A binder for this site must grip a surface made mostly of β-strands, where methionines and glycines lie among long, positively charged side chains. Covering the nonpolar parts means also accommodating the charges beside them.

The target is a DUF995 domain-containing protein from Paracoccaceae, possibly a single domain of it, and the binder is a helical minibinder of 69 residues. All structures and binding outcomes here come from computation, not measurement.

Target sequence: MRIVTEADFREHVVDRRAVGRNGDWNLSRSNGRLQGIYGGRQFKGMWRWSNVNWCRKGTLGGAMVDDCWRLEIDGGKLRVAPAKGGNTYTYRLN

Starting binder: HETFDEIALRFIRELKAAGRRRLKEQGFKGIPSQETVNEMVFLLPEEEVDRLYGPIAPSYLAQAAREAQ

This is the structural model for those sequences.
Amino acid sequence: MRIVTEADFREHVVDRRAVGRNGDWNLSRSNGRLQGIYGGRQFKGMWRWSNVNWCRKGTLGGAMVDDCWRLEIDGGKLRVAPAKGGNTYTYRLN
Amino acid sequence: HETFDEIALRFIRELKAAGRRRLKEQGFKGIPSQETVNEMVFLLPEEEVDRLYGPIAPSYLAQAAREAQ
């Protein structure tokens, strides 16, 4: 199922730790905080829903990050892909 | 009204200010480079980051509510 509304995102993903490979994880909190590890680097910032996409803004290992992602959920799996195209990443929701 | 971008940049500024404060507490002298501040921000305890986010959260929630209308 493609997640295309903030309501569905909040119902299925918010406040659930998404666990990926090699110790990567992320957590979108209901108060807008986004935290996690991407590629071994800590992310500190915020998320918002924009149109049909999940968007994040913050620091990743000191670099500014500001991008949007398409989300799909299938059972306990969350797939994320850059809205502008690129590699898909898969997480297991806990 | 603050936009999401303005709110997020305000949080990032608070993170960097906290990084500079910890450098000073640890005896760093002079003006730290951007890379040095970023390294300290990376090391901030999650509890401190949550405290820094506390005053930010109301702004986010207000902005999110406006966009839902």
């Amino acid at each position: 199922m493609r997640i295309v509304t903030e309501a569905d995102f909040r119902e299925h993903v918010v406040d659930r730790r998404a666990v990926g490979r090699n110790g990567d994880w992320n957590l979108s909190r209901s108060n807008g905080r986004l935290q996690g590890i991407y590629g071994g680097r800590q992310f500190k910032g915020m998320w918002r829903w924009s149109n049909v996409n999940w968007c994040r803004k913050g620091t990743l290992g000191g670099a500014m990050v500001d991008d949007c992602w398409r989300l799909e959920i299938d059972g306990g799996k969350l797939r994320v892909a850059p809205a502008k195209g690129g590699n898909t990443y898969t997480y297991r929701l806990n | 009204h603050e936009t999401f971008d303005e709110i997020a940049l305000r949080f990032i500024r608070e993170l960097k200010a906290a990084g500079r404060r910890r450098l000073k507490e640890q005896g760093f002298k002079g003006i730290p480079s951007q890379e040095t501040v970023n390294e300290m921000v990376f090391l901030l305890p999650e509890e401190e980051v949550d405290r820094l986010y506390g005053p930010i959260a109301p702004s986010y929630l207000a902005q999110a509510a406006r966009e839902a209308q």

Every change is to the binder. Each variant is built on and compared with the template, the best design so far.

## Variant 1

Problem: What do D50Y and Y60W do in helix 3?

Solution: They bring a large predicted loss. D50 forms salt bridges with target R29 and R33, while Y60 lies against target N31, G32 and M46. The variant has no reliable pose, and either the missing charge or the larger ring could be responsible.

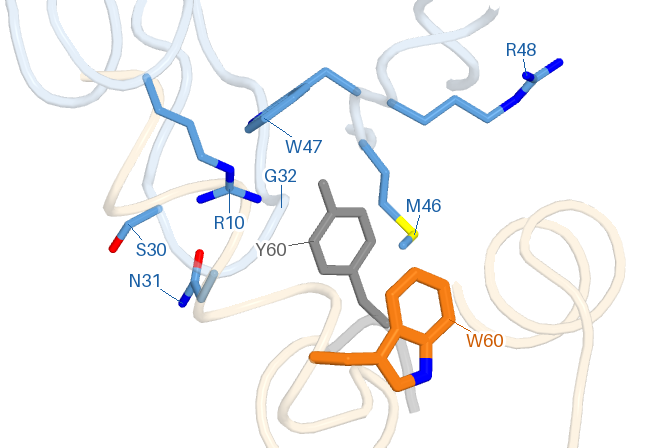
Y60W, overlaid on the template's pose near target G32, M46 and W47, with the old side chain gray, the new one orange and target residues blue. Each close-up shows one of several predicted models, with close polar atoms joined by dashes; the text goes by what most predictions agree on, which may be fewer bonds.

## Variant 2

Problem: How does K16Y, in helix 1, fare?

Solution: It is a predicted gain and becomes the template. The lysine has no lasting target contact, whereas the tyrosine hydrogen-bonds to target T59. That apparently outweighs losing binder I12's contact with target T59 and binder N38's hydrogen bond to target G62.

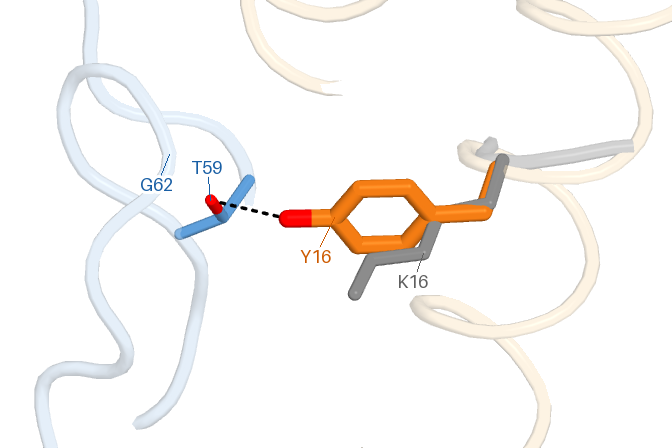
K16Y with target T59 and G62.

## Variant 3

Problem: What follows from I12V in helix 1 and L44F in a loop?

Solution: A large loss is predicted. V12 touches target G58 and M64 just as isoleucine does, and F44 gives up only faint contacts with target Q42 and K44. These small differences do not explain the result.

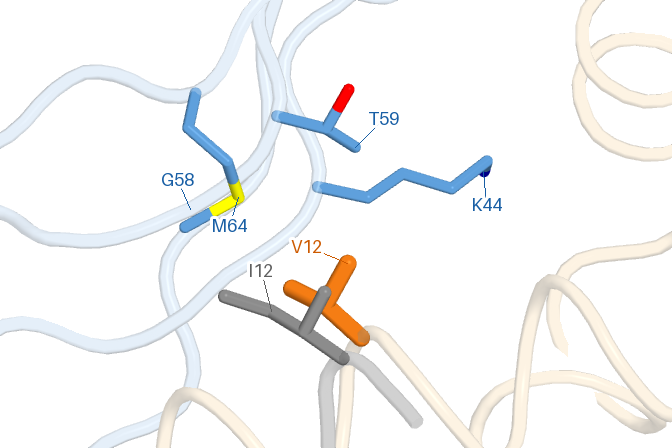
I12V with target G58, T59 and M64.

## Variant 4

Problem: How does helix 1 respond to L9H and F11H?

Solution: The pair gives a predicted loss. H9 adds a hydrogen bond to target K57, but H11 only grazes target G45, which phenylalanine covers. Binder Y16 also shifts its hydrogen bond from target T59 to G62. Poorer cover of the glycine is one possible cause.

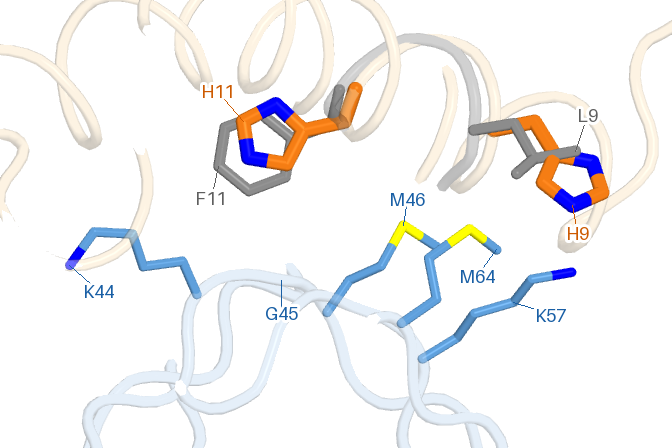
L9H and F11H with target G45, M46 and K57.

## Variant 5

Problem: What happens with F4D and I12Q, both in helix 1?

Solution: The predicted loss is large, and no dependable pose emerges. In the template, F4 rests on target R48, and I12 on target G58 and M64. Polar replacements probably serve this packing poorly, though their effects cannot be separated.

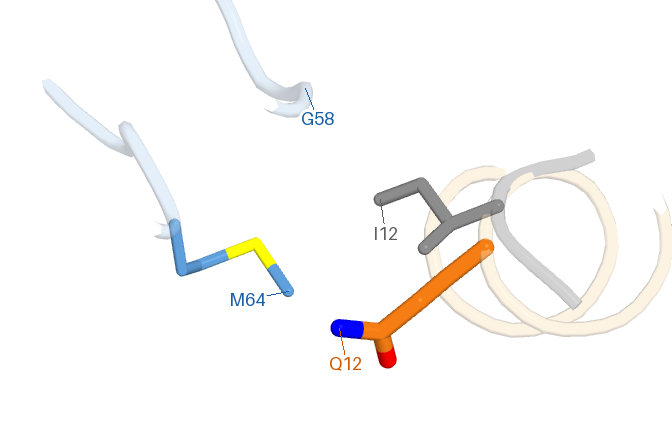
I12Q, overlaid on the template's pose, with target G58 and M64.

## Variant 6

Problem: What does Y16V do in helix 1?

Solution: It produces a predicted loss. The hydrogen bond to target T59 disappears, and valine finds no stable contact. Since lysine finds none either, tyrosine's long ring and hydroxyl together seem to suit this spot.

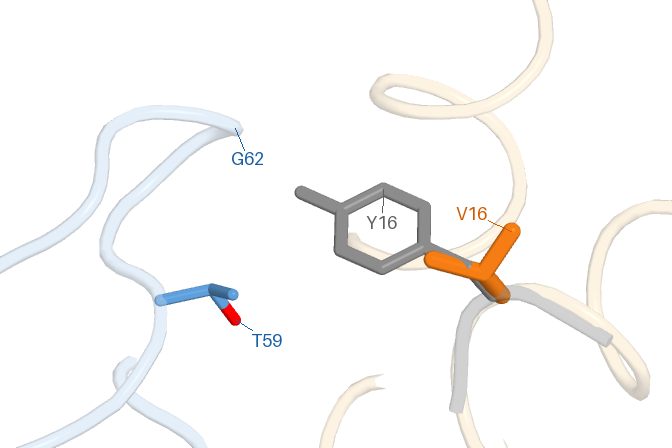
Y16V with target T59 and G62.

## Variant 7

Problem: How do L15F in helix 1 and A57P in helix 3 fare?

Solution: Together they cause a large predicted loss. L15 lies against target K44 and A57 against target N31, but the variant cannot be placed with confidence. Phenylalanine may crowd the interface, or proline may distort its helix.

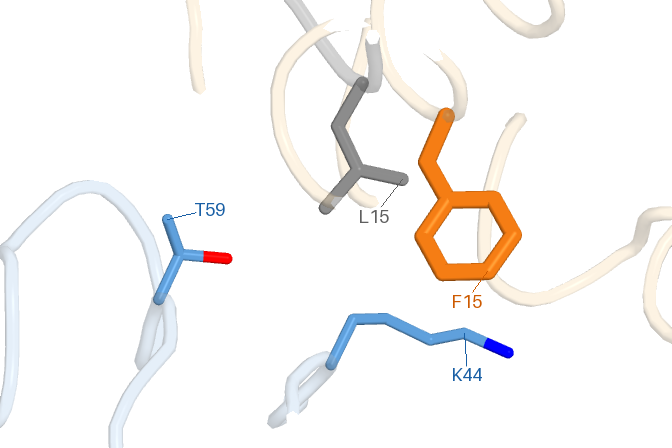
L15F with target K44 and T59.

## Variant 8

Problem: What comes of F11K in helix 1 and L61S in helix 3?

Solution: The result is a large predicted loss, without a reliable pose. F11 covers target G45, while L61 only brushes target S30 and N31. A lysine facing this positively charged site is a plausible cause, but serine may contribute.

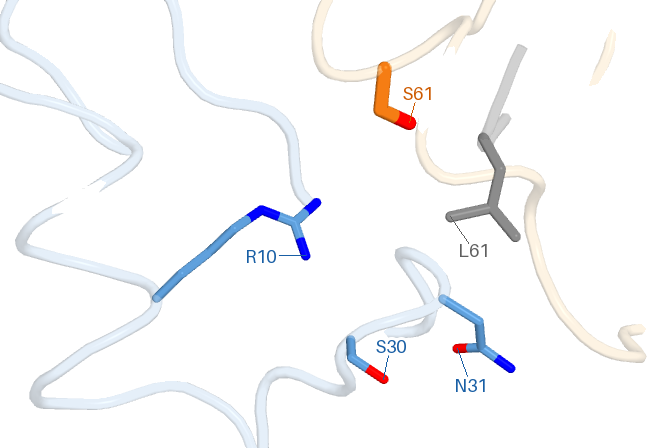
L61S, overlaid on the template's pose, with target S30 and N31.

## Variant 9

Problem: What is the effect of L15N in helix 1 with Y53R in helix 3?

Solution: A large predicted loss follows, and the pose is uncertain. L15 leans on target K44, while Y53 contacts target N31, R33 and M46 and hydrogen-bonds to the backbone of N31. Arginine could be repelled by target R33, and asparagine offers less nonpolar surface than leucine.

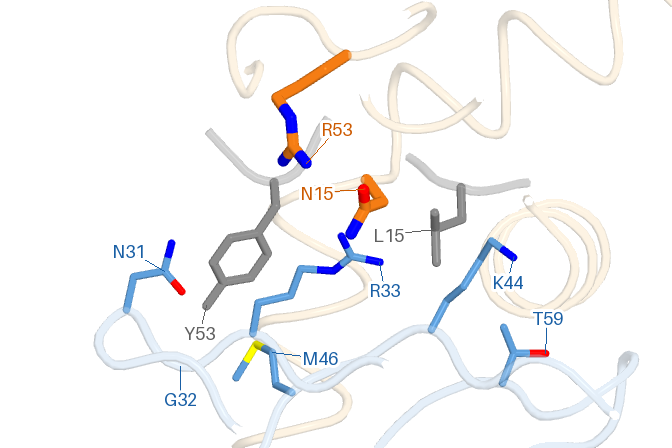
Y53R and L15N, overlaid on the template's pose, with target N31, R33, K44 and M46.

## Variant 10

Problem: What do K24R in helix 1 and F42D in helix 2 achieve?

Solution: They yield a predicted gain, and both enter the template. Neither residue at position 24 holds a target contact. D42 loses phenylalanine's packing against target R41 and Q42 but keeps the backbone hydrogen bond to target K44. Negative charge may suit these basic neighbours, although no salt bridge appears and neither change is tested alone.

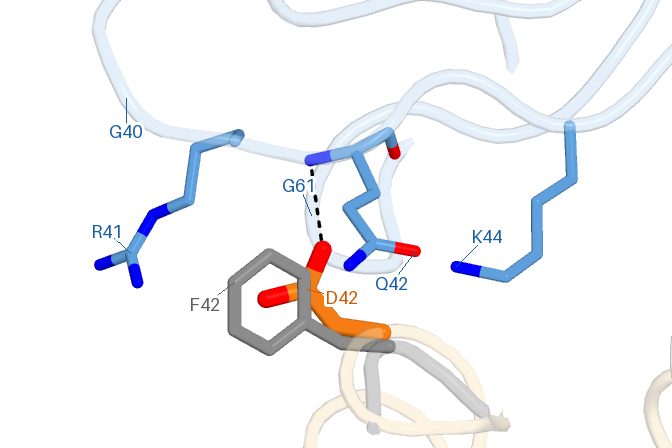
F42D with target R41, Q42 and K44.

## Variant 11

Problem: How does L43Q, in helix 2, fare?

Solution: The prediction is essentially unchanged, so leucine stays. Neither side chain has a lasting target contact, which probably explains the tolerance.

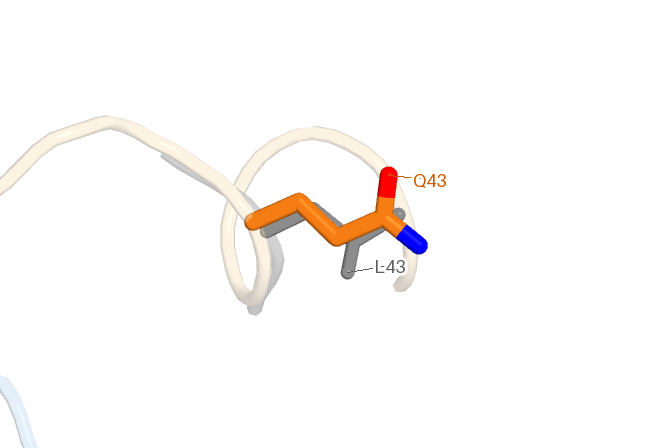
L43Q, with no target residue close enough to draw.

## Variant 12

Problem: What does L9E do in helix 1?

Solution: It makes no appreciable predicted difference and is not kept. Packing against target K57 gives way to a salt bridge with it. Lysine offers both a hydrocarbon stem and a charged tip, so either partner seems to serve.

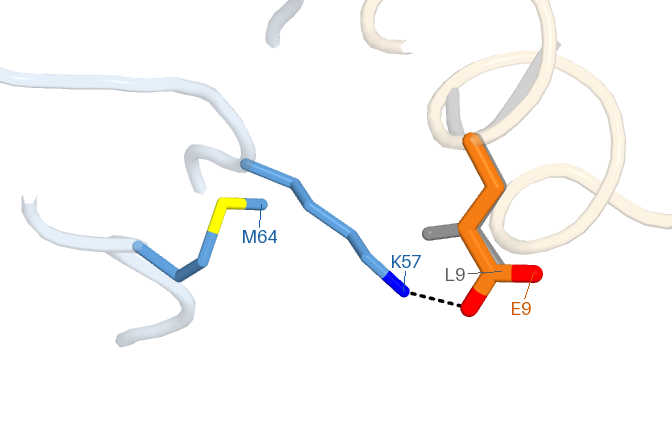
L9E with target K57 and M64.

## Variant 13

Problem: What follows from F4I in helix 1 and E46D in helix 3?

Solution: Predicted binding stays about level, and the template stands. I4 keeps contact with target R48 but loses target M46. D46 retains the hydrogen bond to target Q35 and adds a salt bridge and a backbone hydrogen bond with target R33. The changes may offset each other, or both may matter little.

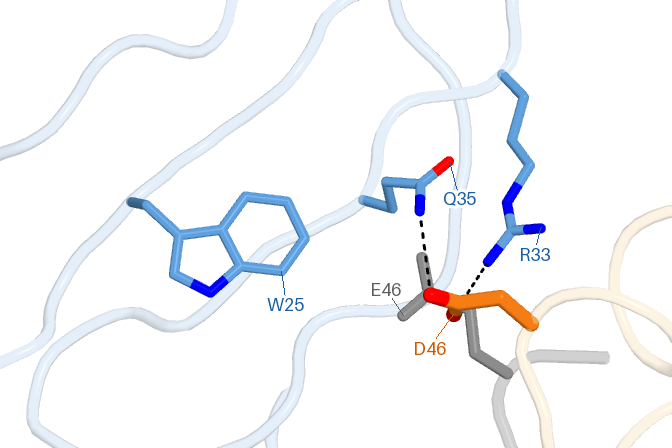
E46D with target W25, R33 and Q35.

## Variant 14

Problem: How does helix 1 respond to L15G?

Solution: This single change brings a large predicted loss, leaving no trustworthy pose. Glycine removes the side chain that rests on target K44 and also tends to destabilize helices. Leucine may therefore support both the interface and the fold.

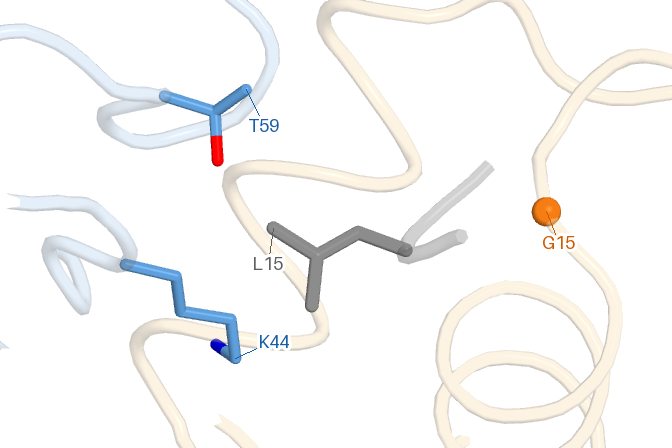
L15G, overlaid on the template's pose, with target K44 and T59.

## Variant 15

Problem: What happens with I12A in helix 1 and Q63W in helix 3?

Solution: A gain is predicted, and both join the template. A12 keeps contact with target M64 but not G58. W63 lies against target R48, where glutamine has no lasting contact, and binder F11 now reaches target R33. Tryptophan's broad ring is a good partner for arginine, but the credit cannot be divided between the changes.

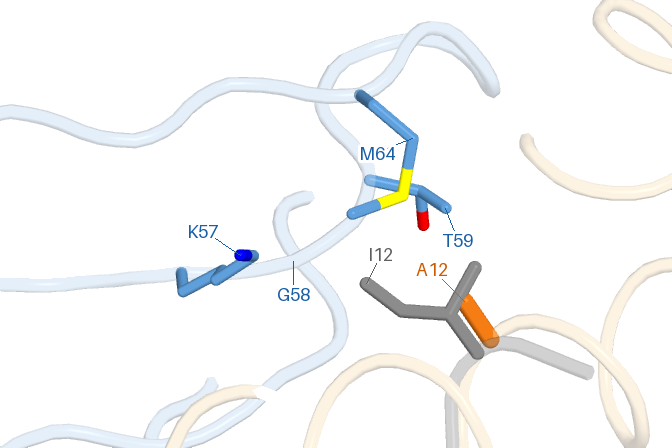
I12A with target G58, T59 and M64.

## Variant 16

Problem: What does Y60E do in helix 3?

Solution: It causes a large predicted loss. Glutamate holds neither tyrosine's packing against target N31, G32 and M46 nor its hydrogen bond to the backbone of target W47. Several helix 1 contacts also vanish. This patch appears to need a ring, despite the positive charges nearby.

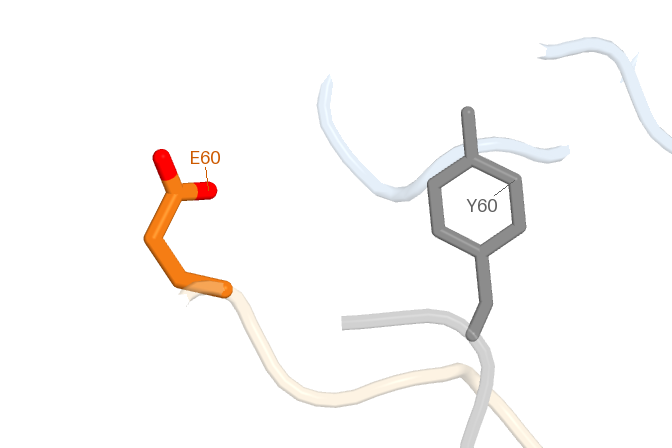
Y60E, with the old binder overlaid on the new pose and no target residue close enough to draw.

## Variant 17

Problem: And what does Y60F do at the same position?

Solution: The predicted outcome is about even, so tyrosine stays. Phenylalanine loses the hydrogen bond to target W47 but packs against that residue and still covers target N31, G32 and M46. The ring seems to matter more than the hydroxyl.

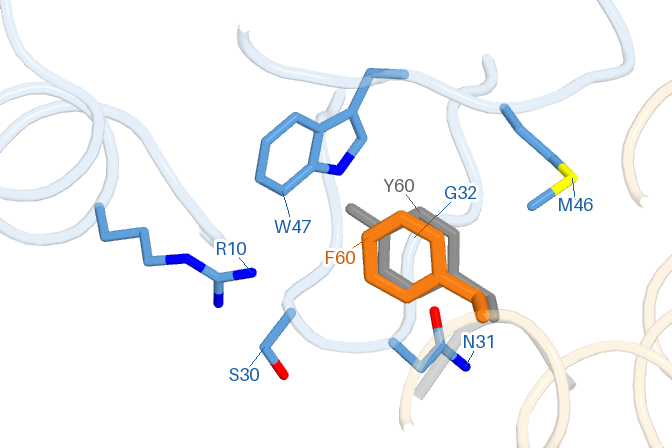
Y60F with target N31, G32, M46 and W47.

## What the target wants

The best design is variant 15, carrying I12A, K16Y, K24R, F42D and Q63W. It shows a large predicted gain over the start, with a confidently modelled interface.

Final binder: HETFDEIALRFARELYAAGRRRLREQGFKGIPSQETVNEMVDLLPEEEVDRLYGPIAPSYLAWAAREAQ

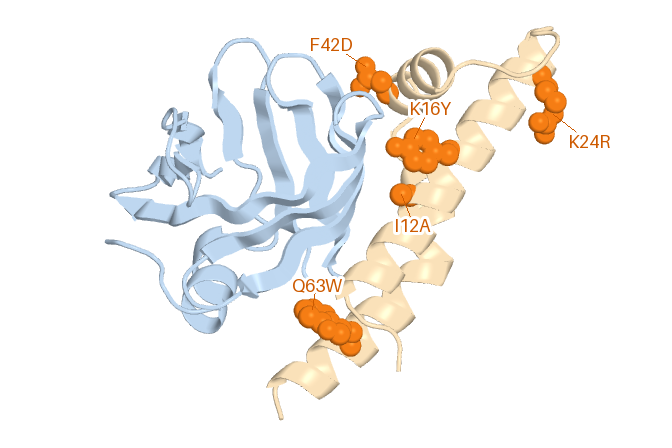
The final complex, with the target pale blue, the binder pale orange and side chains that differ from the start as orange spheres.

The predictions favor nonpolar and aromatic cover around target G45 and M46, supplied by binder F4, I7, A8, F11, Y53 and Y60. Single changes give the clearest guidance: leucine at binder position 15 against target K44, tyrosine at 16 beside target T59 and G62, and tyrosine or phenylalanine at 60.

On evidence from paired changes, they also favor binder A12 by target M64, W63 on target R48, and D42 near target Q42 and K44. Binder D5 pairs with target K57, and D50 with target R29 and R33, though neither is tested alone. Binder position 9 accepts leucine or glutamate, and 43 accepts leucine or glutamine.

The predictions disfavor glycine at binder position 15, valine at 16 and glutamate at 60. Less certainly, they warn against positive charge at 11 or 53, polar residues at 4 and 12 together, and proline at 57.